The target is LIM domain only protein 3.

Target sequence: VKFGHFSLAGIQMLSVQPDTKPKGCAGCNRKIKDRYLLKALDKYWHEDCLKCACCDCRLGEVGSTLYTKANLILCRRDYLR

Starting nanobody binder, numbered sequentially along the chain: QVQLQESGGGLVQAGGSLRLSCAASGSISSINYMTWYRQAPGKQREWVATMDSDGETEYASSVEGRFTLSRDNAKNTVYLQMNSLKPEDTAVYYCNLDDYREEYWGQGTQVTVSS

Predicted starting complex, target first:
């Protein structure tokens, strides 16, 4: 079973620890230098880079979960359409 | 398969310099990050410095200004120039290569800074 078949995933906000290897953002491919970052789908994200593909809402702000469908990352509302 | 070979470690007096090398060989298709870590006895491994695929570097605050990463793309080798060494820099230094899918580790090279 491939993990990419899950339709629901958690979002965790983490503080960036000083003097640790910078994490790369899965959305923009740049190093995350912010004080906080998001962890979801076994990847790290800027808060502004983890967005719903349909409505562009920031998924870390609207809840602690995201949905996946047809390789798109979605909020609950757009996933259920 | 990728293999990493560190070299350049040794014994040096405080205030001195050393240059570590990490040569990558084998089936290298793409390099995401090359990173140096170090581990002193009884301590957890700590991050020292990282160079990304664009050549941009980041350093831990304890070494910034004293250590410099550079790369020789023709040799697939990353260098860590360590200046103004302190006894606190004493550790085994490990090279790590990240190729987007897997991480590879060298065996480590000992750096000892005497006062």

All structures and binding effects here are model predictions, so experiments might show something different.

Q: The starting binder has no reliable pose on the target, so its CDR2 residue D52 has no known partner. Does D52L leave predicted binding unchanged?

A: Yes, roughly. The pose stays uncertain with leucine, and the starting binder remains the parent, meaning the best design so far.

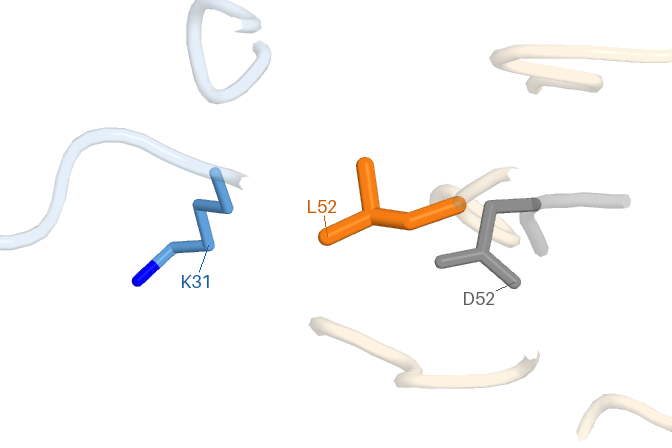
D52L near target K31, with the old side chain gray, the new one orange and target residues blue. Each close-up shows one of several predicted models, with close polar atoms joined by dashes; a bond that most other predictions lack is treated as absent in the text.

Q: Binder T50, also in CDR2, has no assignable contacts either. Does T50E reduce predicted affinity?

A: Yes, affinity seems to decrease, and the change is dropped. No dependable pose emerges to show why.

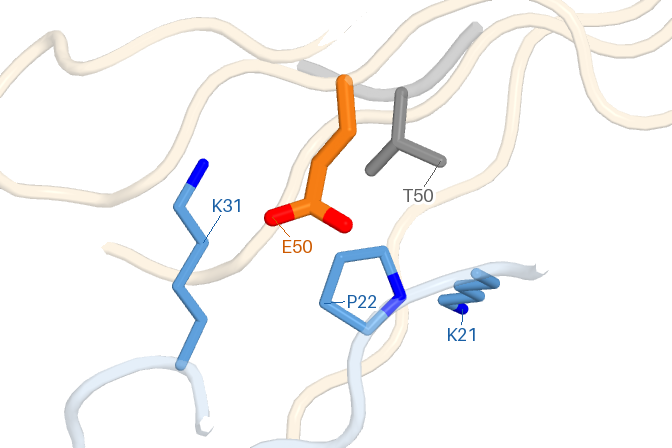
T50E with target K21, P22 and K31.

Q: The partners of binder Y33 in CDR1 and D52 are unknown. After Y33P and D52E together, how well does the binder bind?

A: Probably less well than the parent, which stays. The pose remains unresolved, and neither change can be singled out.

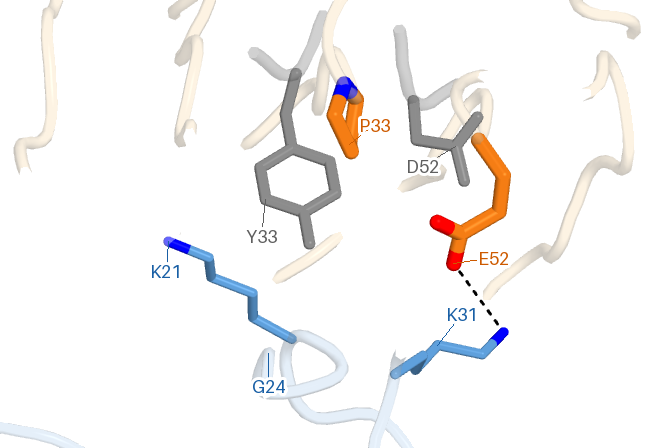
Y33P and D52E with target K21, G24 and K31.

Q: Binder E56 in CDR2 likewise has no established contacts. Is predicted binding increased, decreased or unchanged by E56I?

A: Decreased, so E56 stays. Losing an acid may be unhelpful against a target rich in lysine and arginine, but there is no trustworthy pose to confirm this.

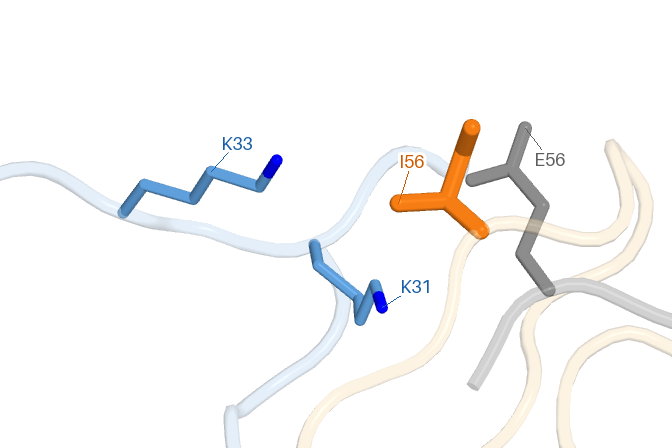
E56I with target K31 and K33.

Q: Binder D52 still has no known partner. Does D52E alone leave predicted binding unchanged?

A: No, it goes down, and D52 stays. Glutamate keeps the charge and adds length, but the uncertain pose leaves the loss unexplained.

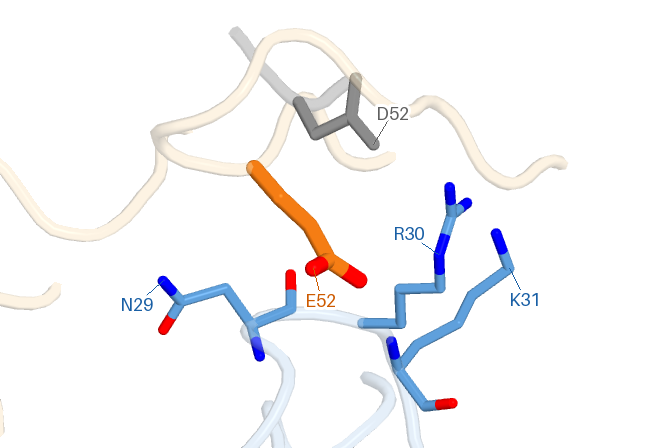
D52E with target N29, R30 and K31.

Q: Binder Y100 and R101 sit in CDR3, with no defined contacts. Do Y100F and R101G together reduce predicted affinity?

A: No, affinity seems to increase, and this becomes the parent. A credible pose appears, with F100 lying against target G27, C28 and N29 and making a backbone hydrogen bond to N29. G101 only grazes target A26 and K43. Removing arginine may relieve crowding or repulsion near that lysine, though this step cannot separate the two changes.

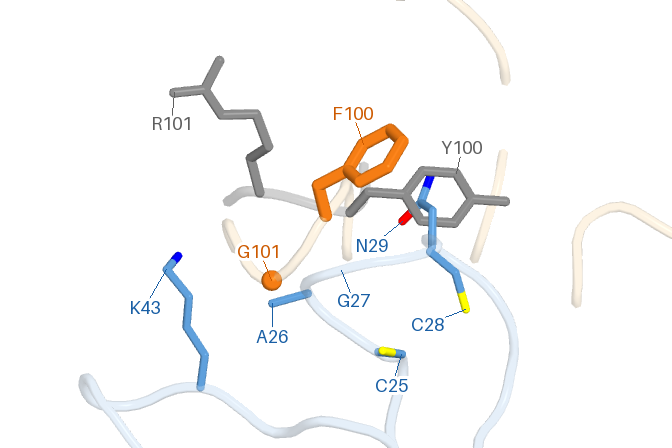
Y100F and R101G in the superimposed designs, with target A26, G27, C28, N29 and K43.

Q: Binder Y33 rests on target G24, R30 and K31 and hydrogen-bonds to the backbone of the last two. After Y33F, how well does the binder bind?

A: Probably far better, and the change is kept. F33 gives up those hydrogen bonds and settles against target K23, G24 and K31, while binder T50 gains contact with target P22. A plain ring may fit this stretch of backbone and lysine stems better with no hydroxyl to accommodate.

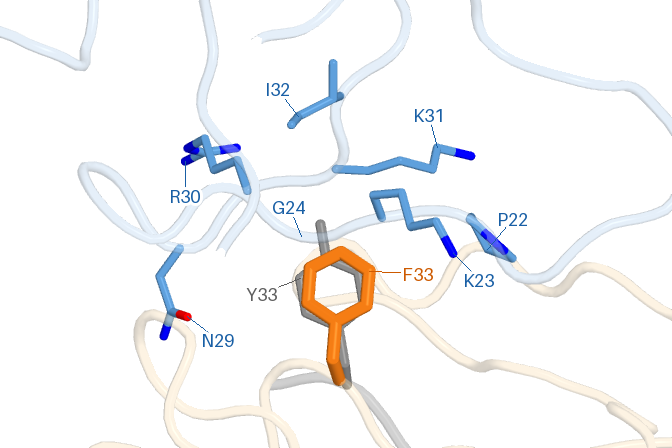
Y33F with target K23, G24, R30 and K31.

Q: In CDR2, binder T50 contacts target P22, and Y59 brushes target D19. Is predicted binding increased, decreased or unchanged by T50D with Y59N?

A: Decreased, so both are dropped. D50 keeps the P22 contact and forms a salt bridge with target K31, while N59 has no lasting partner. Binder E103 gains a bridge to target K21, but binder W47, E56 and E58 lose contacts with target D19, K31 and P22, respectively. These losses may outweigh the new charge pairs.

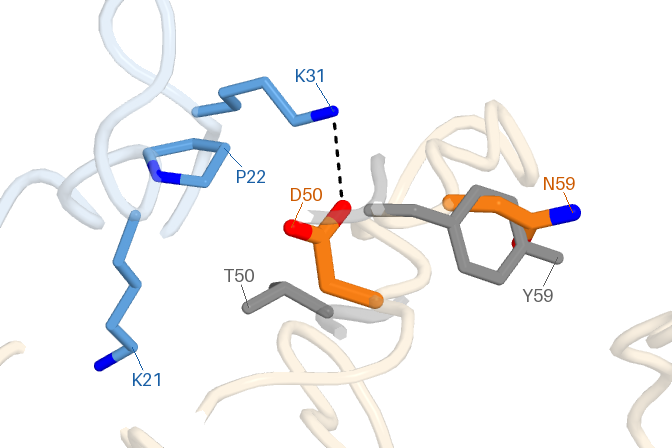
T50D and Y59N with target K21, P22 and K31.

Q: Binder T35 in CDR1 sits against target K21. Does T35Q leave predicted binding unchanged?

A: No, it goes up, and Q35 joins the parent. Glutamine only skims target K21 and P22. Binder I31 gains a backbone hydrogen bond to target N29, while binder W47 loses target D19 and binder E56 loses its salt bridge to target K33. The benefit may come from a shift in seating, since Q35's own contacts do not explain it.

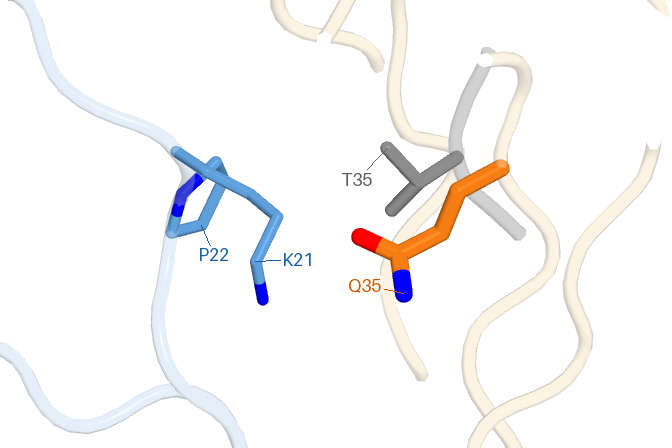
T35Q with target K21 and P22.

Q: Binder T50 touches target P22, and binder D52 lies against target K31 in a salt bridge. Do T50I and D52I together reduce predicted affinity?

A: Yes, affinity seems to fall sharply, and the parent stays. The binder no longer has a reliable pose. Losing the bridge or adding bulk could be responsible. The earlier, neutral D52L cannot settle this, because its parent had no defined pose to lose.

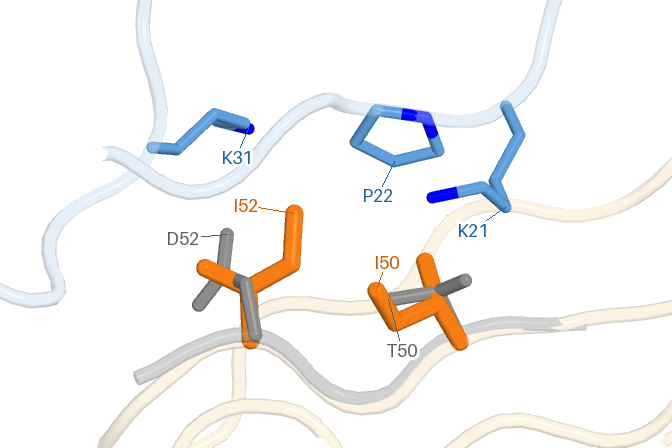
T50I and D52I in the superimposed designs, with target K21, P22 and K31.

Q: Binder F100 covers target G27, C28 and N29, with a backbone hydrogen bond to N29. After F100Y, how well does the binder bind?

A: Probably about as well as before, and F100 is retained. Tyrosine makes the same contacts, so the hydroxyl seems unimportant here. This suggests that R101G drove the earlier paired gain, although the parent has since changed.

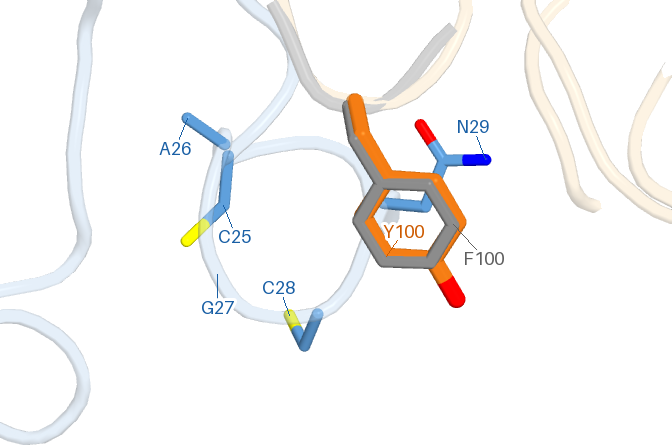
F100Y with target G27, C28 and N29.

Q: In CDR3, binder D98 lightly touches target N29, and E102 forms a salt bridge with target K43. Is predicted binding increased, decreased or unchanged by D98N with E102D?

A: Decreased, and neither is kept. Both contacts survive, and binder Y37 gains a hydrogen bond to target K21, so the contacts do not account for the drop. The lost negative charge or the shorter reach at position 102 might.

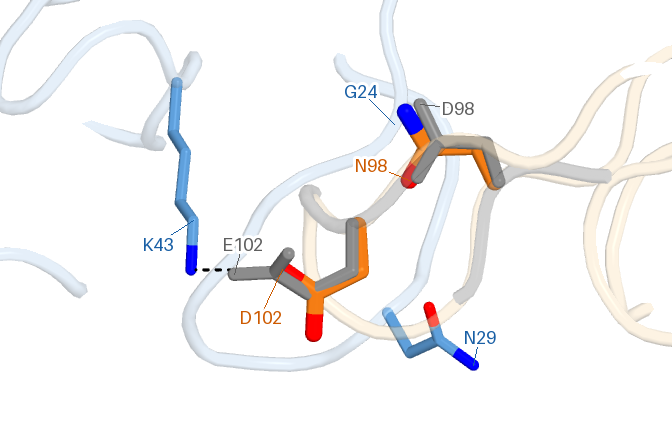
D98N and E102D with target G24, N29 and K43.

Q: Binder F33 now nestles against target K23, G24, R30 and K31, and binder D99 in CDR3 hydrogen-bonds to target N29. Do F33N and D99N together leave predicted binding unchanged?

A: No, it goes far down, and the parent stays. N99 keeps the hydrogen bond, and binder E103 gains a salt bridge to target K21. N33 trades the ring's broad contact for a hydrogen bond to the target's N29 backbone. The missing ring is a likely cause, though D99N may contribute.

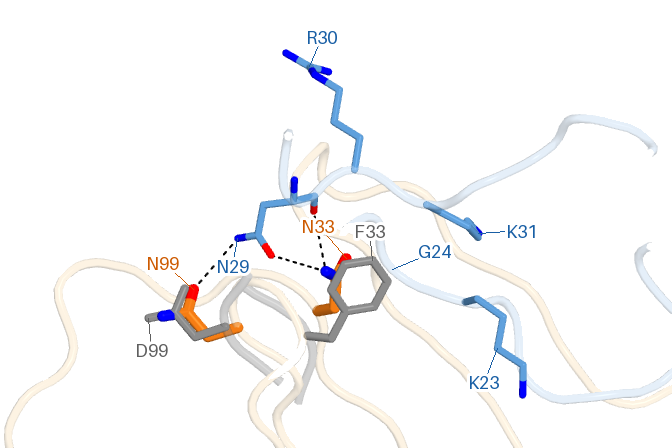
F33N and D99N with target K23, G24, N29, R30 and K31.

Q: Binder S53 in CDR2 hydrogen-bonds to the backbone of target N29. Does S53M reduce predicted affinity?

A: Yes, affinity seems to decrease greatly, so S53 stays. Methionine leans on target R30, and binder E56 regains its bridge to target K33, but the hydrogen bond is gone. This spot probably needs a small polar group that can approach the backbone.

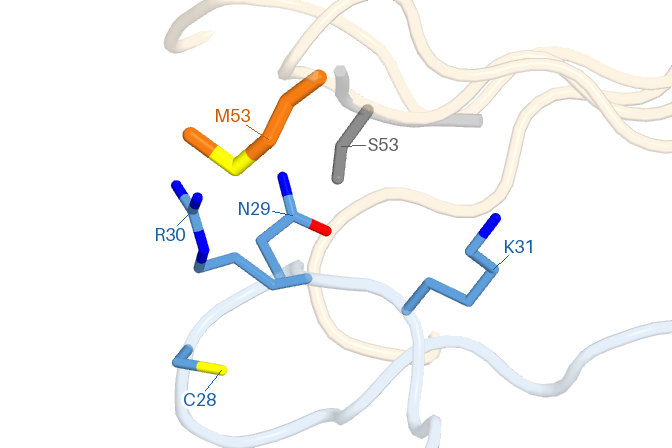
S53M with target N29, R30 and K31.

Q: The parent's F33 lies on target K23, G24, R30 and K31. After F33Y, how well does the binder bind?

A: Probably much less well, so the reversal is discarded. Tyrosine keeps these contacts except R30 and hydrogen-bonds to the target's P22 backbone. Binder Y37 and E103 pick up target K21, and binder E58 rests on target K31, but binder I31 and S53 both lose their hydrogen bonds to target N29. Accommodating the hydroxyl may pull the binder out of register.

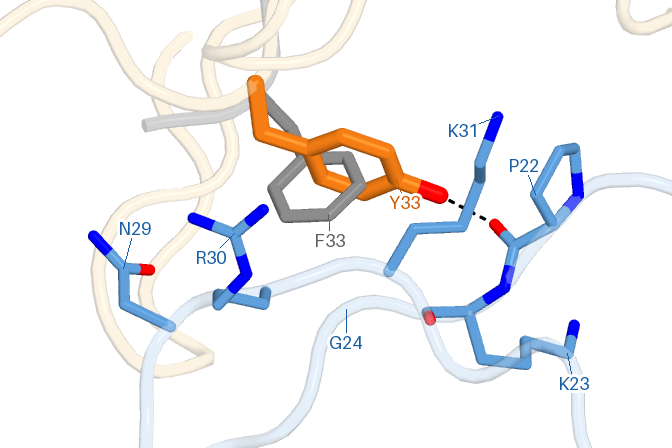
F33Y with target P22, K23, G24, N29 and K31.

Q: Binder F33 spans the same target patch of K23, G24, R30 and K31. Is predicted binding increased, decreased or unchanged by F33L?

A: Greatly decreased, and F33 stays. Leucine reaches only G24 and K31. Binder E56 and E58 gain contacts with target K33 and K31, but binder D52 loses its bridge to K31 and S53 its bond to target N29. Hydrophobicity alone seems insufficient without the ring's flat breadth.

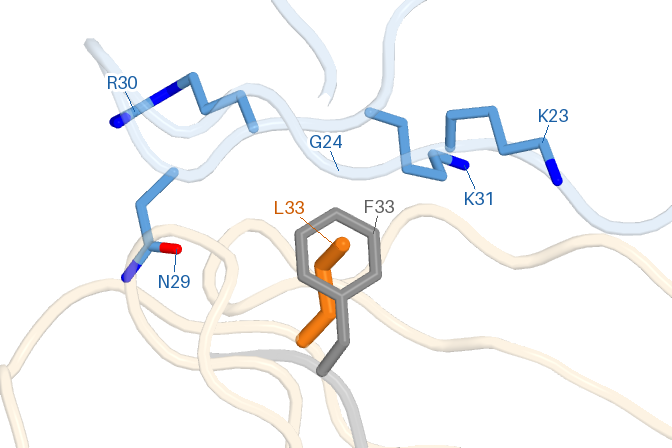
F33L with target K23, G24, R30 and K31.

Q: With binder F33 again on target K23, G24, R30 and K31, does F33Q leave predicted binding unchanged?

A: No, it drops steeply, and the change is rejected. No reliable pose remains, suggesting that a flexible polar side chain cannot anchor the binder as the ring does.

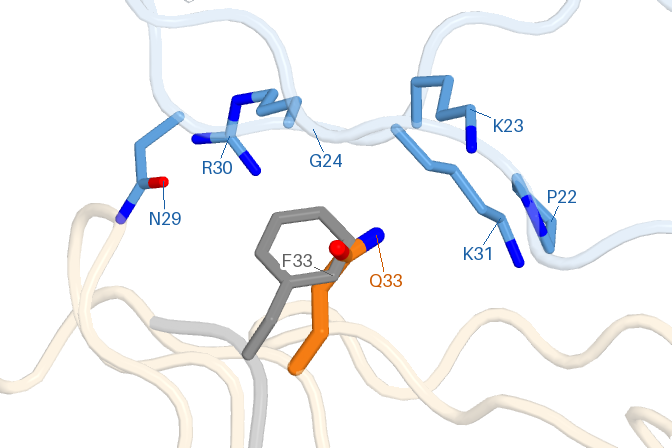
F33Q with target K23, G24, R30 and K31.

The best design carries Y33F, T35Q, Y100F and R101G. It is predicted to bind far better than the starting binder, with moderate confidence in its interface.

Final sequence: QVQLQESGGGLVQAGGSLRLSCAASGSISSINFMQWYRQAPGKQREWVATMDSDGETEYASSVEGRFTLSRDNAKNTVYLQMNSLKPEDTAVYYCNLDDFGEEYWGQGTQVTVSS

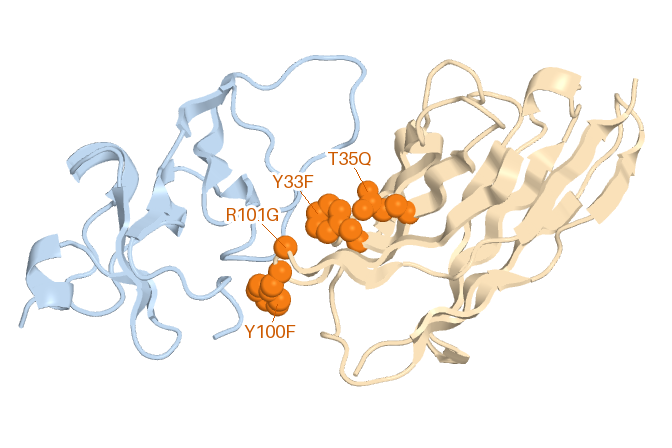
The final complex, with the target pale blue, the binder pale orange and the changed side chains as orange spheres.

The predictions favor a binder that grips the target's loop from T20 to K31 with aromatic rings, hydrogen bonds and acids. Binder position 33 is the clearest anchor and prefers phenylalanine. Position 100 accepts phenylalanine or tyrosine, with glycine favored beside it at 101. Glutamine is preferred to threonine at 35, perhaps indirectly.

Target N29 is the hydrogen-bonding hub, engaged by the binder's S53 and D99 and the backbone of I31 and F100. Acids meet the surrounding positive charges: binder D52 and E58 pair with target K31, D54 with target R30, and E102 with target K43. Binder Y37, W47 and T50 cover target T20 to P22. Several of these binder residues were never varied alone, so their roles rest mainly on the modelled pose.

The predictions argue against a hydroxyl or a non-aromatic side chain at binder position 33, a long nonpolar one at 53, and isoleucines at both 50 and 52. Acids at 50 also appear only in poorer designs, and extra salt bridges do not seem to make up for disturbing the contacts around F33 and target N29.